# Reading the W80 groove: a binder notebook for a DUF1311 domain

W80 is the only tryptophan in the target's contact surface, and it helps form a greasy groove with I14, L18, I30, M83 and I110. The target is a DUF1311 domain-containing protein from a Candidatus Melainabacteria bacterium. Around the groove the surface changes character: E66, R70, E76 and R77 bring charge, while F44, F47 and F69 offer aromatic faces.

Target sequence: MSDRSCSPAQIDAIATQLNAGNRDASNRLINECTLNLPGATQYFNDFRQNGEAILNGDPAATQRSEGIFRELANQERQLWSSMRDAANNRNPNGLCKMEIVEDAQAGPRINLTGDKCN

The binder is a 91-residue minibinder. In the starting design, binder F22 fills the groove and F23 sits beside it, against L18, R23, I110 and L112. Helix 3 runs along F47 and F69, and helix 4 covers the stretch around target E76 and R77.

Starting binder sequence: LSESVKKLLEEYEEVLGGINPFFVTAEEFEKVLEKLKKIVKEKIEKEEEGKREKEIILVILKRMKKVSKEEKTAGELLSVLKRFVKFLLNN

Computed backbone of the complex, before any changes:
Amino acid sequence: MSDRSCSPAQIDAIATQLNAGNRDASNRLINECTLNLPGATQYFNDFRQNGEAILNGDPAATQRSEGIFRELANQERQLWSSMRDAANNRNPNGLCKMEIVEDAQAGPRINLTGDKCN
Amino acid sequence: LSESVKKLLEEYEEVLGGINPFFVTAEEFEKVLEKLKKIVKEKIEKEEEGKREKEIILVILKRMKKVSKEEKTAGELLSVLKRFVKFLLNN
Repeated sequence: MSDRSCSPAQIDAIATQLNAGNRDASNRLINECTLNLPGATQYFNDFRQNGEAILNGDPAATQRSEGIFRELANQERQLWSSMRDAANNRNPNGLCKMEIVEDAQAGPRINLTGDKCN
Repeated sequence: LSESVKKLLEEYEEVLGGINPFFVTAEEFEKVLEKLKKIVKEKIEKEEEGKREKEIILVILKRMKKVSKEEKTAGELLSVLKRFVKFLLNN
């Protein structure tokens, strides 16, 4: 079992669709990646117990919940970097050039450019 | 999960499924979170079945909103939210 949310083959498939400008296909493919982080899986399995503690005002439970979301977001950022690297290695002259740009409010976003890029 | 909570999460999948995390803005993500919070609040008011689980889901959405603003991240957390909903529906 992979510890990552997407396999290397899934990362490559998403990158291929982004390089082709197929935004809807990229959305469908990223939605198919599995949840493979043991800490997050345990948190989701125990969401009632964790949620009850938060509702009861337990600050440690609140901090733990937020920490899990930060960790998962960091793992997702690493996934996006892998997609960019896959695109650069396989399709440097694709229809869309893929960049990861930092937006001041949204953080990392994918930017697709090119004369024929949709 | 009760049937009422499963139906809520299916509504969430419908709302979330068309939104691409690679291109979402912070404003769009905040609007999505507010929509999901509104849906669950209305169901808490109308239905006794699964009310406690819905209250828990509401507080989790509030934590995601806080993290999104503090870490200045939208698309990554949208993807996390989609996985959370899918995980709960399948387990």

Every structure and every binding outcome here is computed; none has been measured in a laboratory.

## Round 1: E76Q

The edit is on helix 4. Binder E76 lies against target A73, E76, R77, W80 and P108, and forms a salt bridge with R77. Tagged E76Q, the binder is now predicted to bind the target more readily. Q76 touches the same five residues but gives up the salt bridge. A likely reason is that the old glutamate also sat beside the target's own E76, and a neutral side chain removes that like-charge clash. E76Q joins the working design.

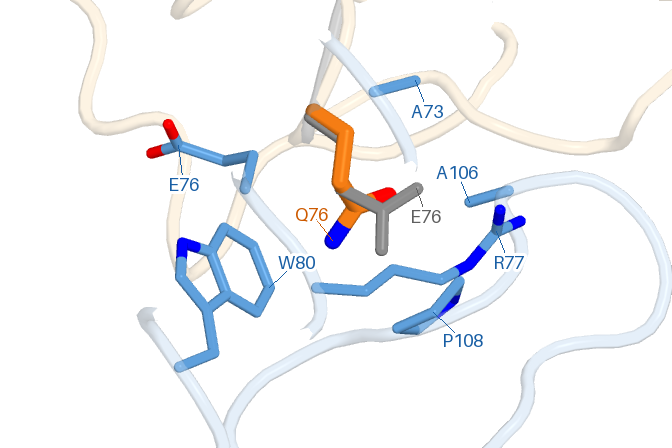
Close-up of E76Q, with the old side chain in gray, the new one in orange and target residues A73, E76, R77, W80, A106 and P108 in blue. Here and below, any dashes link polar atoms that lie close in one sampled model; the description keeps to bonds found in a majority of the models.

## Round 2: L1K, L77M, F87V

Three edits arrive together. L1, in the N-terminal loop, touches F47. L77, on helix 4, touches F69 and A73. F87, near the end of that helix, covers L35, T41, F44 and N45. With L1K, L77M and F87V, the binder likely ranks above the working design. Yet the direct contacts shrink: K1 touches nothing steadily, M77 keeps only F69, and V87 keeps only F44. Elsewhere, T73 gains a backbone-to-backbone hydrogen bond with A106, F84 reaches F47, and K72 loses its backbone pairing with G107. The contacts don't clearly explain the gain, and no single edit can claim it. All three are carried forward.

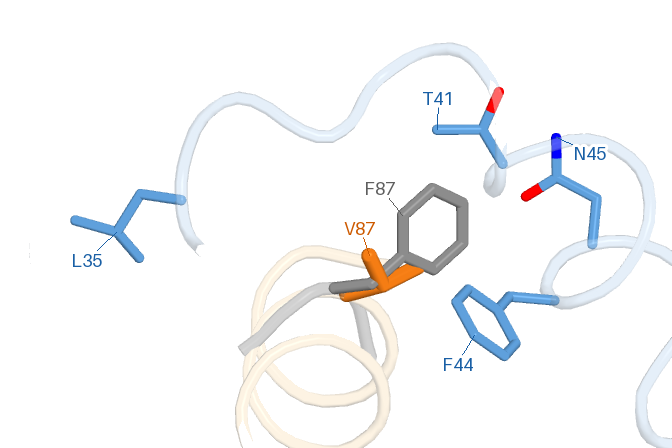
Close-up of F87V, with target residues L35, T41, F44 and N45.

## Round 3: I57F

I57 sits on helix 3, against F47. Carrying I57F, the binder is predicted to be unchanged in binding relative to the working design. F57 meets the same F47 and nothing more, so the larger ring seems to find no new partner. The edit is not kept.

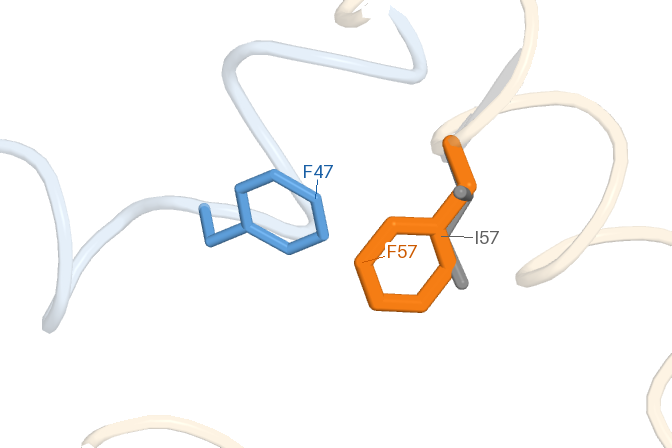
Close-up of I57F, with target residue F47.

## Round 4: Y12N, I56L, Q76E

Y12, on helix 1, has no steady target contact. I56, on helix 3, rests on F47, R48, G51 and E52. Q76 is the residue introduced in round 1, and this edit turns it back to glutamate. Applied to the working design, the trio is predicted to disfavor binding. L56 holds all four of its neighbors, and N12 still touches nothing. E76 regains the salt bridge with R77 but loses W80, while E71 and K72 both lose backbone hydrogen bonds to R77. Round 1 makes the returning negative charge, close to target E76, a plausible contributor, though the trio doesn't isolate it. The working design stands.

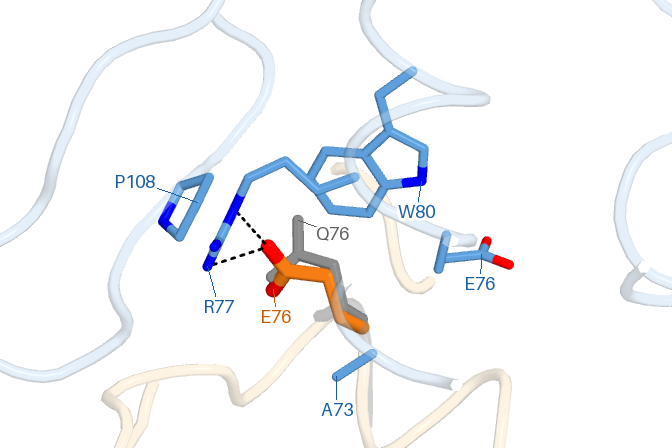
Close-up of Q76E, with target residues A73, E76, R77, W80 and P108.

## Round 5: K72R

K72 lies in the loop between helices 3 and 4. Its backbone hydrogen-bonds to R77, and its side chain hydrogen-bonds to the backbone of A104. Computed for K72R against the working design, the outcome is flat for binding. R72 keeps both bonds and also touches A104, so one long, positively charged side chain seems able to replace the other. K72 stays.

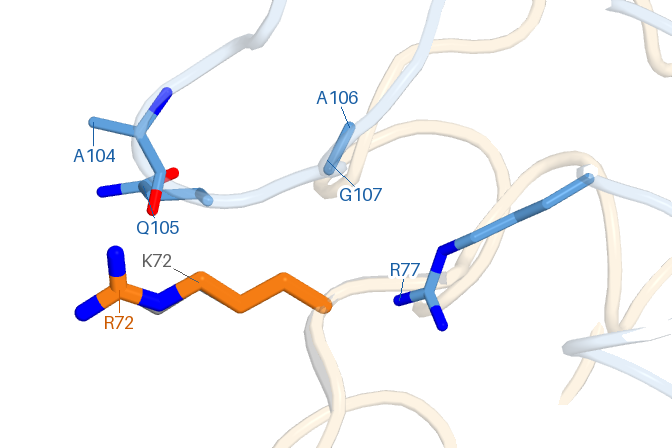
Close-up of K72R, with target residues R77, A104, Q105, A106 and G107.

## Round 6: I19Q, F22L, R83Y

I19 grazes N27 from its loop. F22 fills the groove, touching I14, L18, S26, I30, W80, M83 and I110, and its backbone pairs with that of I110. R83, on helix 4, touches T34 and L37 and forms a salt bridge with target E76. The triple variant is set against the working design, and its predicted binding is found to be inferior. L22 keeps I30, W80, I110 and the backbone pairing and adds T34, but loses the rest of the groove. Y83 gives up the salt bridge for L37, A40, F44 and a hydrogen bond to T41. Q19 touches nothing steadily. Leucine's smaller, non-aromatic side chain may underfill the groove, but the three effects can't be separated. None is kept.

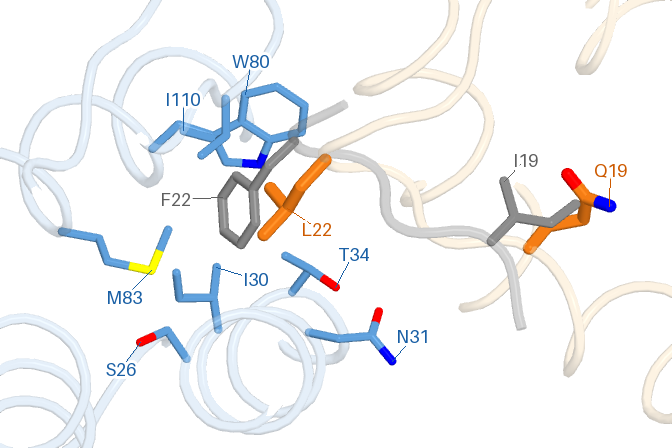
Close-up of F22L and I19Q, with target residues S26, I30, N31, T34, W80, M83 and I110.

## Round 7: I56L

This round tests one of round 4's edits alone, at the helix 3 position facing F47, R48, G51 and E52. Tagged I56L, the binder is predicted to bind the target as before. L56 keeps those neighbors and adds L55, while nearby R52 loses its packing against E52 and L55. Two greasy side chains of similar size appear interchangeable here, which makes I56L an unlikely cause of round 4's decline. I56 remains.

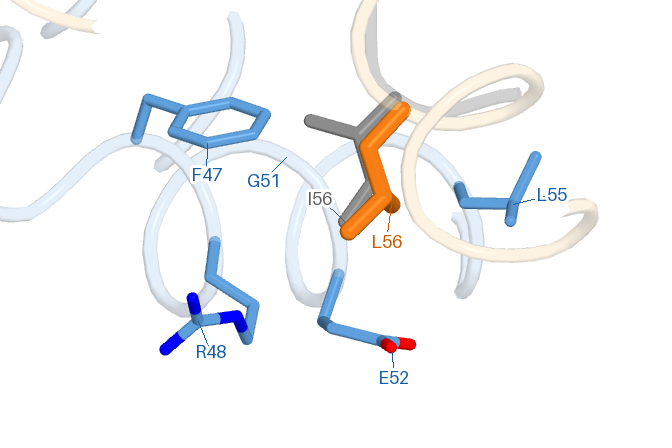
Close-up of I56L, with target residues F47, R48, G51, E52 and L55.

## Round 8: N20Y, P21M, A74E

N20's side chain hydrogen-bonds to S26 and to the backbone of R23, and it also rests on N27. P21 sits on I30. A74, at the start of helix 4, touches A106 and pairs with it backbone to backbone. With these three edits, the binder likely ranks far below the working design. Y20 has neither hydrogen bond and touches only N31. M21 loses I30 and makes only slight contacts, as does E74, whose pairing with A106 is gone. G17's backbone bonds to N27 and N31 disappear too. The loss of polar partners around N20 may matter, but the edits share the blame. All are dropped.

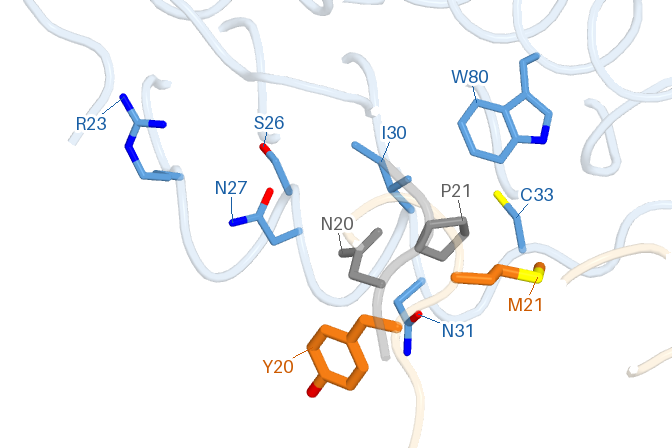
Close-up of N20Y and P21M, with target residues R23, S26, N27, I30, N31, C33 and W80.

## Round 9: A26M

A26 opens helix 2, against Q105 and A106. Carrying A26M, the binder is predicted to be unchanged in binding relative to the working design. M26 touches the same two residues, so its extra length appears to gain little. A26 stays.

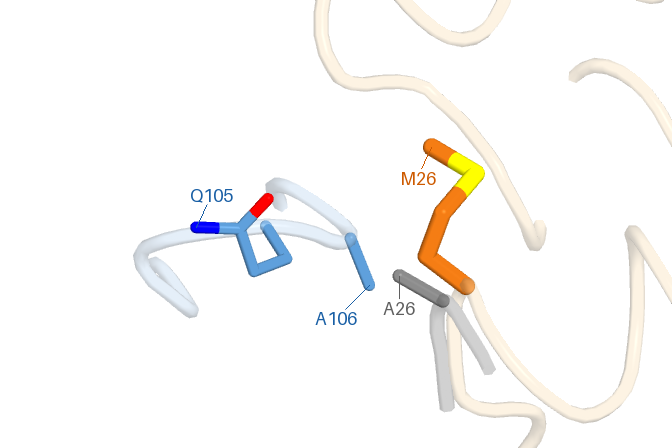
Close-up of A26M, with target residues Q105 and A106.

## Round 10: I56M, K86S, V87L

I56 faces F47, R48, G51 and E52 again. K86 lies against L35, and V87 against F44. Applied to the working design, this set is predicted to be binding-neutral. M56 touches F47, G51 and L55, S86 touches nothing steadily, and L87 still meets F44. The lost K86 contact seems dispensable in this combination. The set is not adopted.

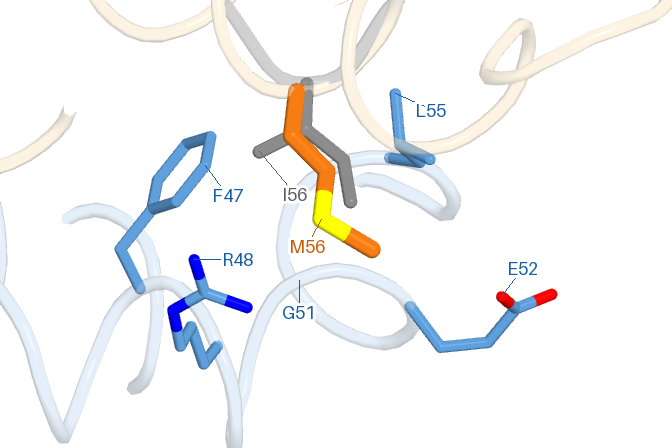
Close-up of I56M, with target residues F47, R48, G51, E52 and L55.

## Round 11: K72F

Position 72 returns, with its backbone bond to R77 and its side-chain bond to the backbone of A104. Computed for K72F against the working design, the outcome is strongly negative for binding. F72 loses both bonds and lies over R70, A73, N74 and R77. In the groove, F22 loses I14, S26 and its backbone pairing with I110. Phenylalanine's side chain can't form the hydrogen bond that lysine and arginine make to A104, a likely part of the cost. K72 is retained.

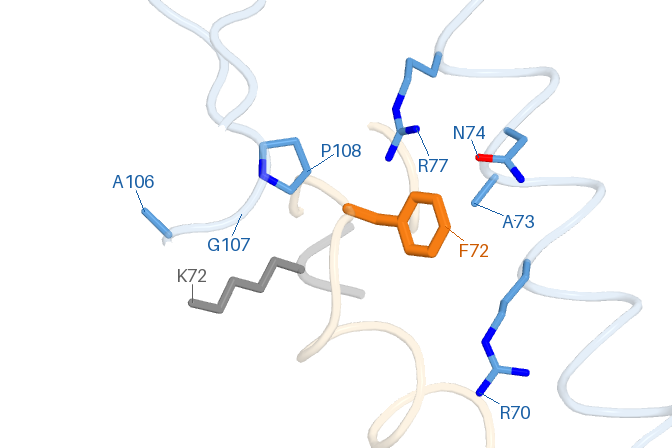
Close-up of K72F, with target residues R70, A73, N74, R77, A106, G107 and P108.

## Round 12: F22L, F23L, E71L

F22 fills the groove. F23 covers L18, R23, I110 and L112, with a backbone bond to R109. E71, on helix 3, forms a salt bridge with R70 and a backbone bond to R77. The triple variant is set against the working design, and its predicted binding is found to be far inferior. L22 loses I14, L18 and S26; L23 loses L18 and I110; L71 still touches R70, but without the salt bridge. Smaller side chains in the groove and a missing charge are both plausible causes, and they can't be told apart. The working design is unchanged.

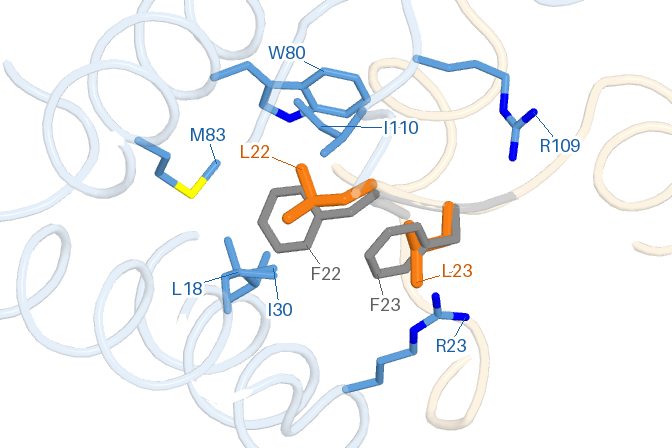
Close-up of F22L and F23L, with target residues L18, R23, I30, W80, M83, R109 and I110.

## Round 13: K7S, I56F, Q76M

K7 has no steady target contact, I56 faces the F47 patch, and Q76 touches A73, E76, R77, W80 and P108. Tagged with all three edits, the binder is predicted to bind the target as before. M76 touches the same five residues as Q76, and F56 adds L55 to its old neighbors. A neutral, flexible side chain at 76 seems acceptable, with or without polarity. Nothing is carried forward.

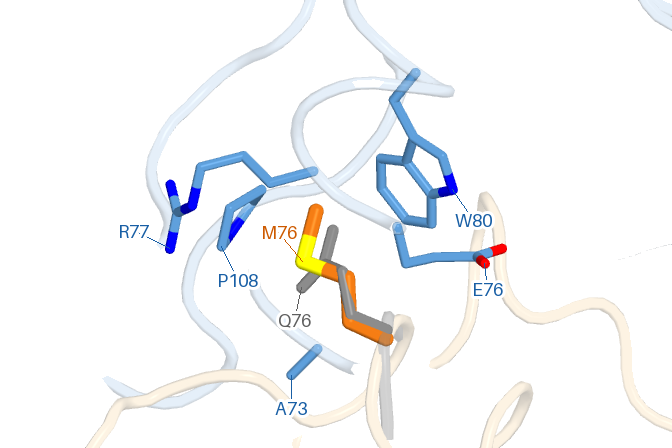
Close-up of Q76M, with target residues A73, E76, R77, W80 and P108.

## Round 14: I19N, T25L, Q76F

I19 grazes N27, T25 grazes A106 and R109, and Q76 holds its five-residue patch. With these edits, the binder likely ranks far below the working design. The whole binder is modelled in a shifted position. F76 now meets T34, L37, L72, Q75, E76 and L79, and the hydrogen bonds from G17 to N27 and from N20 to R23 and S26 are lost. A bulky, rigid ring may not suit the old patch, though three edits changed together. None is kept.

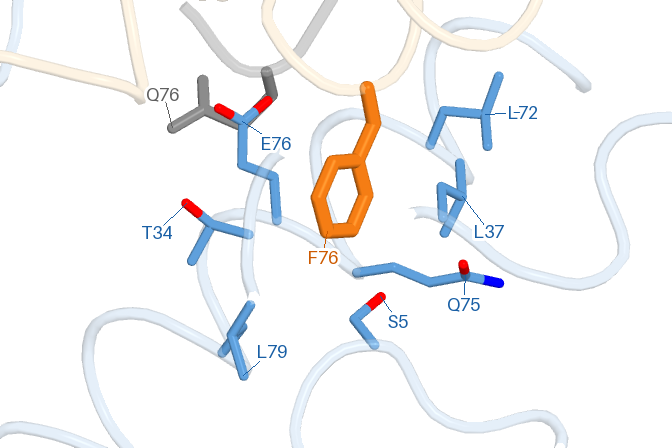
Close-up of Q76F, with the old binder laid onto the new pose and target residues S5, T34, L37, L72, Q75, E76 and L79.

## Round 15: M64W, K72Y, R83I

M64 rests on F69. K72 makes its two bonds, to R77 and to the A104 backbone. R83 touches T34 and L37 and forms the salt bridge with target E76. Carrying these edits, the binder is predicted to be greatly impaired in binding relative to the working design. W64 still meets F69. Y72 bonds instead to N74 and the backbone of R70, and I83 touches E76 without a salt bridge. F22 loses I14, S26 and its I110 pairing, as it does with K72F. Losing positive charge at 72 and 83 may contribute, but the shares are unknown. The working design stands.

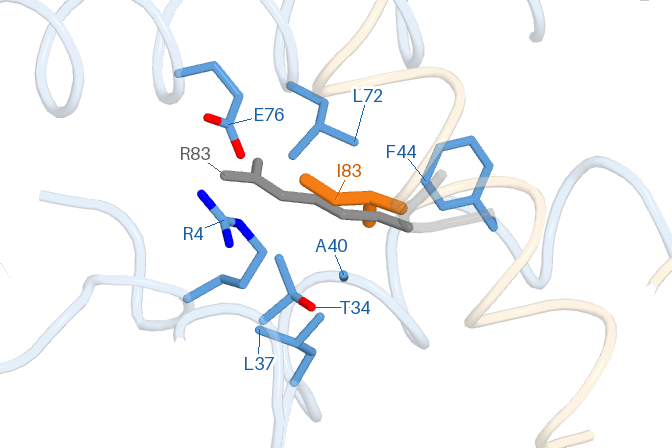
Close-up of R83I, with target residues R4, T34, L37, A40, F44, L72 and E76.

## Round 16: I19H, T73K, K86I

I19 grazes N27, T73 touches A73 and pairs with the A106 backbone, and K86 lies against L35. Applied to the working design, the set is predicted to be binding-neutral. K73 trades the backbone pairing for R77 and a hydrogen bond to N74, while H19 and I86 touch nothing steadily. G17 and N20 also lose hydrogen bonds, so the contacts alone would not suggest so even a result. The edits are set aside.

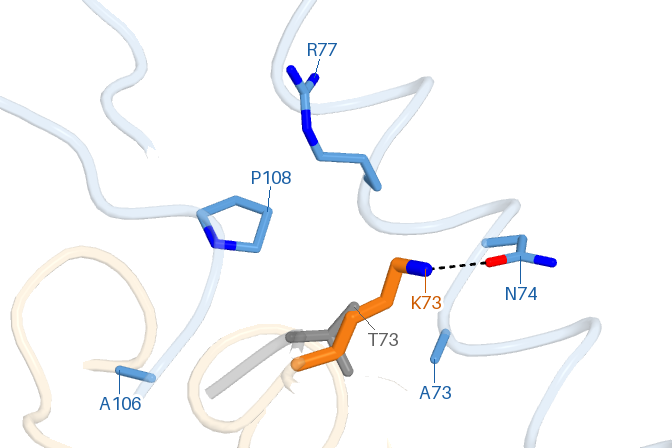
Close-up of T73K, with target residues A73, N74, R77, A106 and P108.

## Round 17: E53M, I56F, V87A

E53 forms a salt bridge with R48, I56 faces the F47 patch, and V87 meets F44. Computed for this set against the working design, the outcome is flat for binding. M53 loses the salt bridge and only grazes F47. F56 turns toward Y43, F44, F47 and I54, and A87 still touches F44. New aromatic contacts may offset the lost charge pair. The set is not adopted.

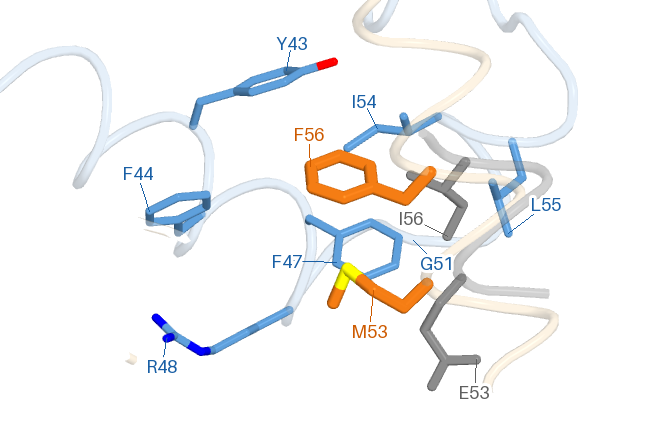
Close-up of I56F and E53M, with target residues Y43, F44, F47, R48, G51, I54 and L55.

## The best design and what the target wants

The best design carries E76Q, L1K, L77M and F87V, and is predicted to bind better than the start.

Final binder sequence: KSESVKKLLEEYEEVLGGINPFFVTAEEFEKVLEKLKKIVKEKIEKEEEGKREKEIILVILKRMKKVSKEEKTAGQMLSVLKRFVKVLLNN

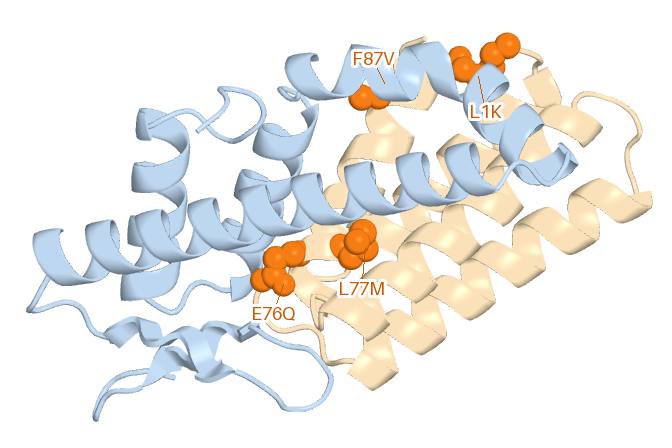
The whole final complex, with the target in pale blue, the binder in pale orange and the side chains that differ from the start as orange spheres.

The predictions favor a large aromatic at binder position 22, filling the groove around W80, with F23 beside it. Leucine at 22 appears only in losing combinations, so that lesson is probable rather than proven. Position 72 favors a long, positively charged side chain: arginine matches lysine, phenylalanine alone is very costly, and tyrosine falls within a losing set.

Position 76 favors a neutral, flexible side chain. Glutamine is the tested improvement and methionine sits in a neutral set, while glutamate, beside the target's E76, and bulky phenylalanine are best avoided. Arginine at 83, paired with that same E76, looks worth keeping, since both replacements occur in losing sets. So do N20, P21 and A74, though they were only changed together.

The F47 side is more forgiving. Position 56 accepts leucine and, in neutral sets, methionine or phenylalanine; 57 accepts phenylalanine; and 87 needs little more than a small greasy contact with F44. Effort there is predicted to return less than protecting the groove, the positive charge at 72 and the neutral side chain at 76.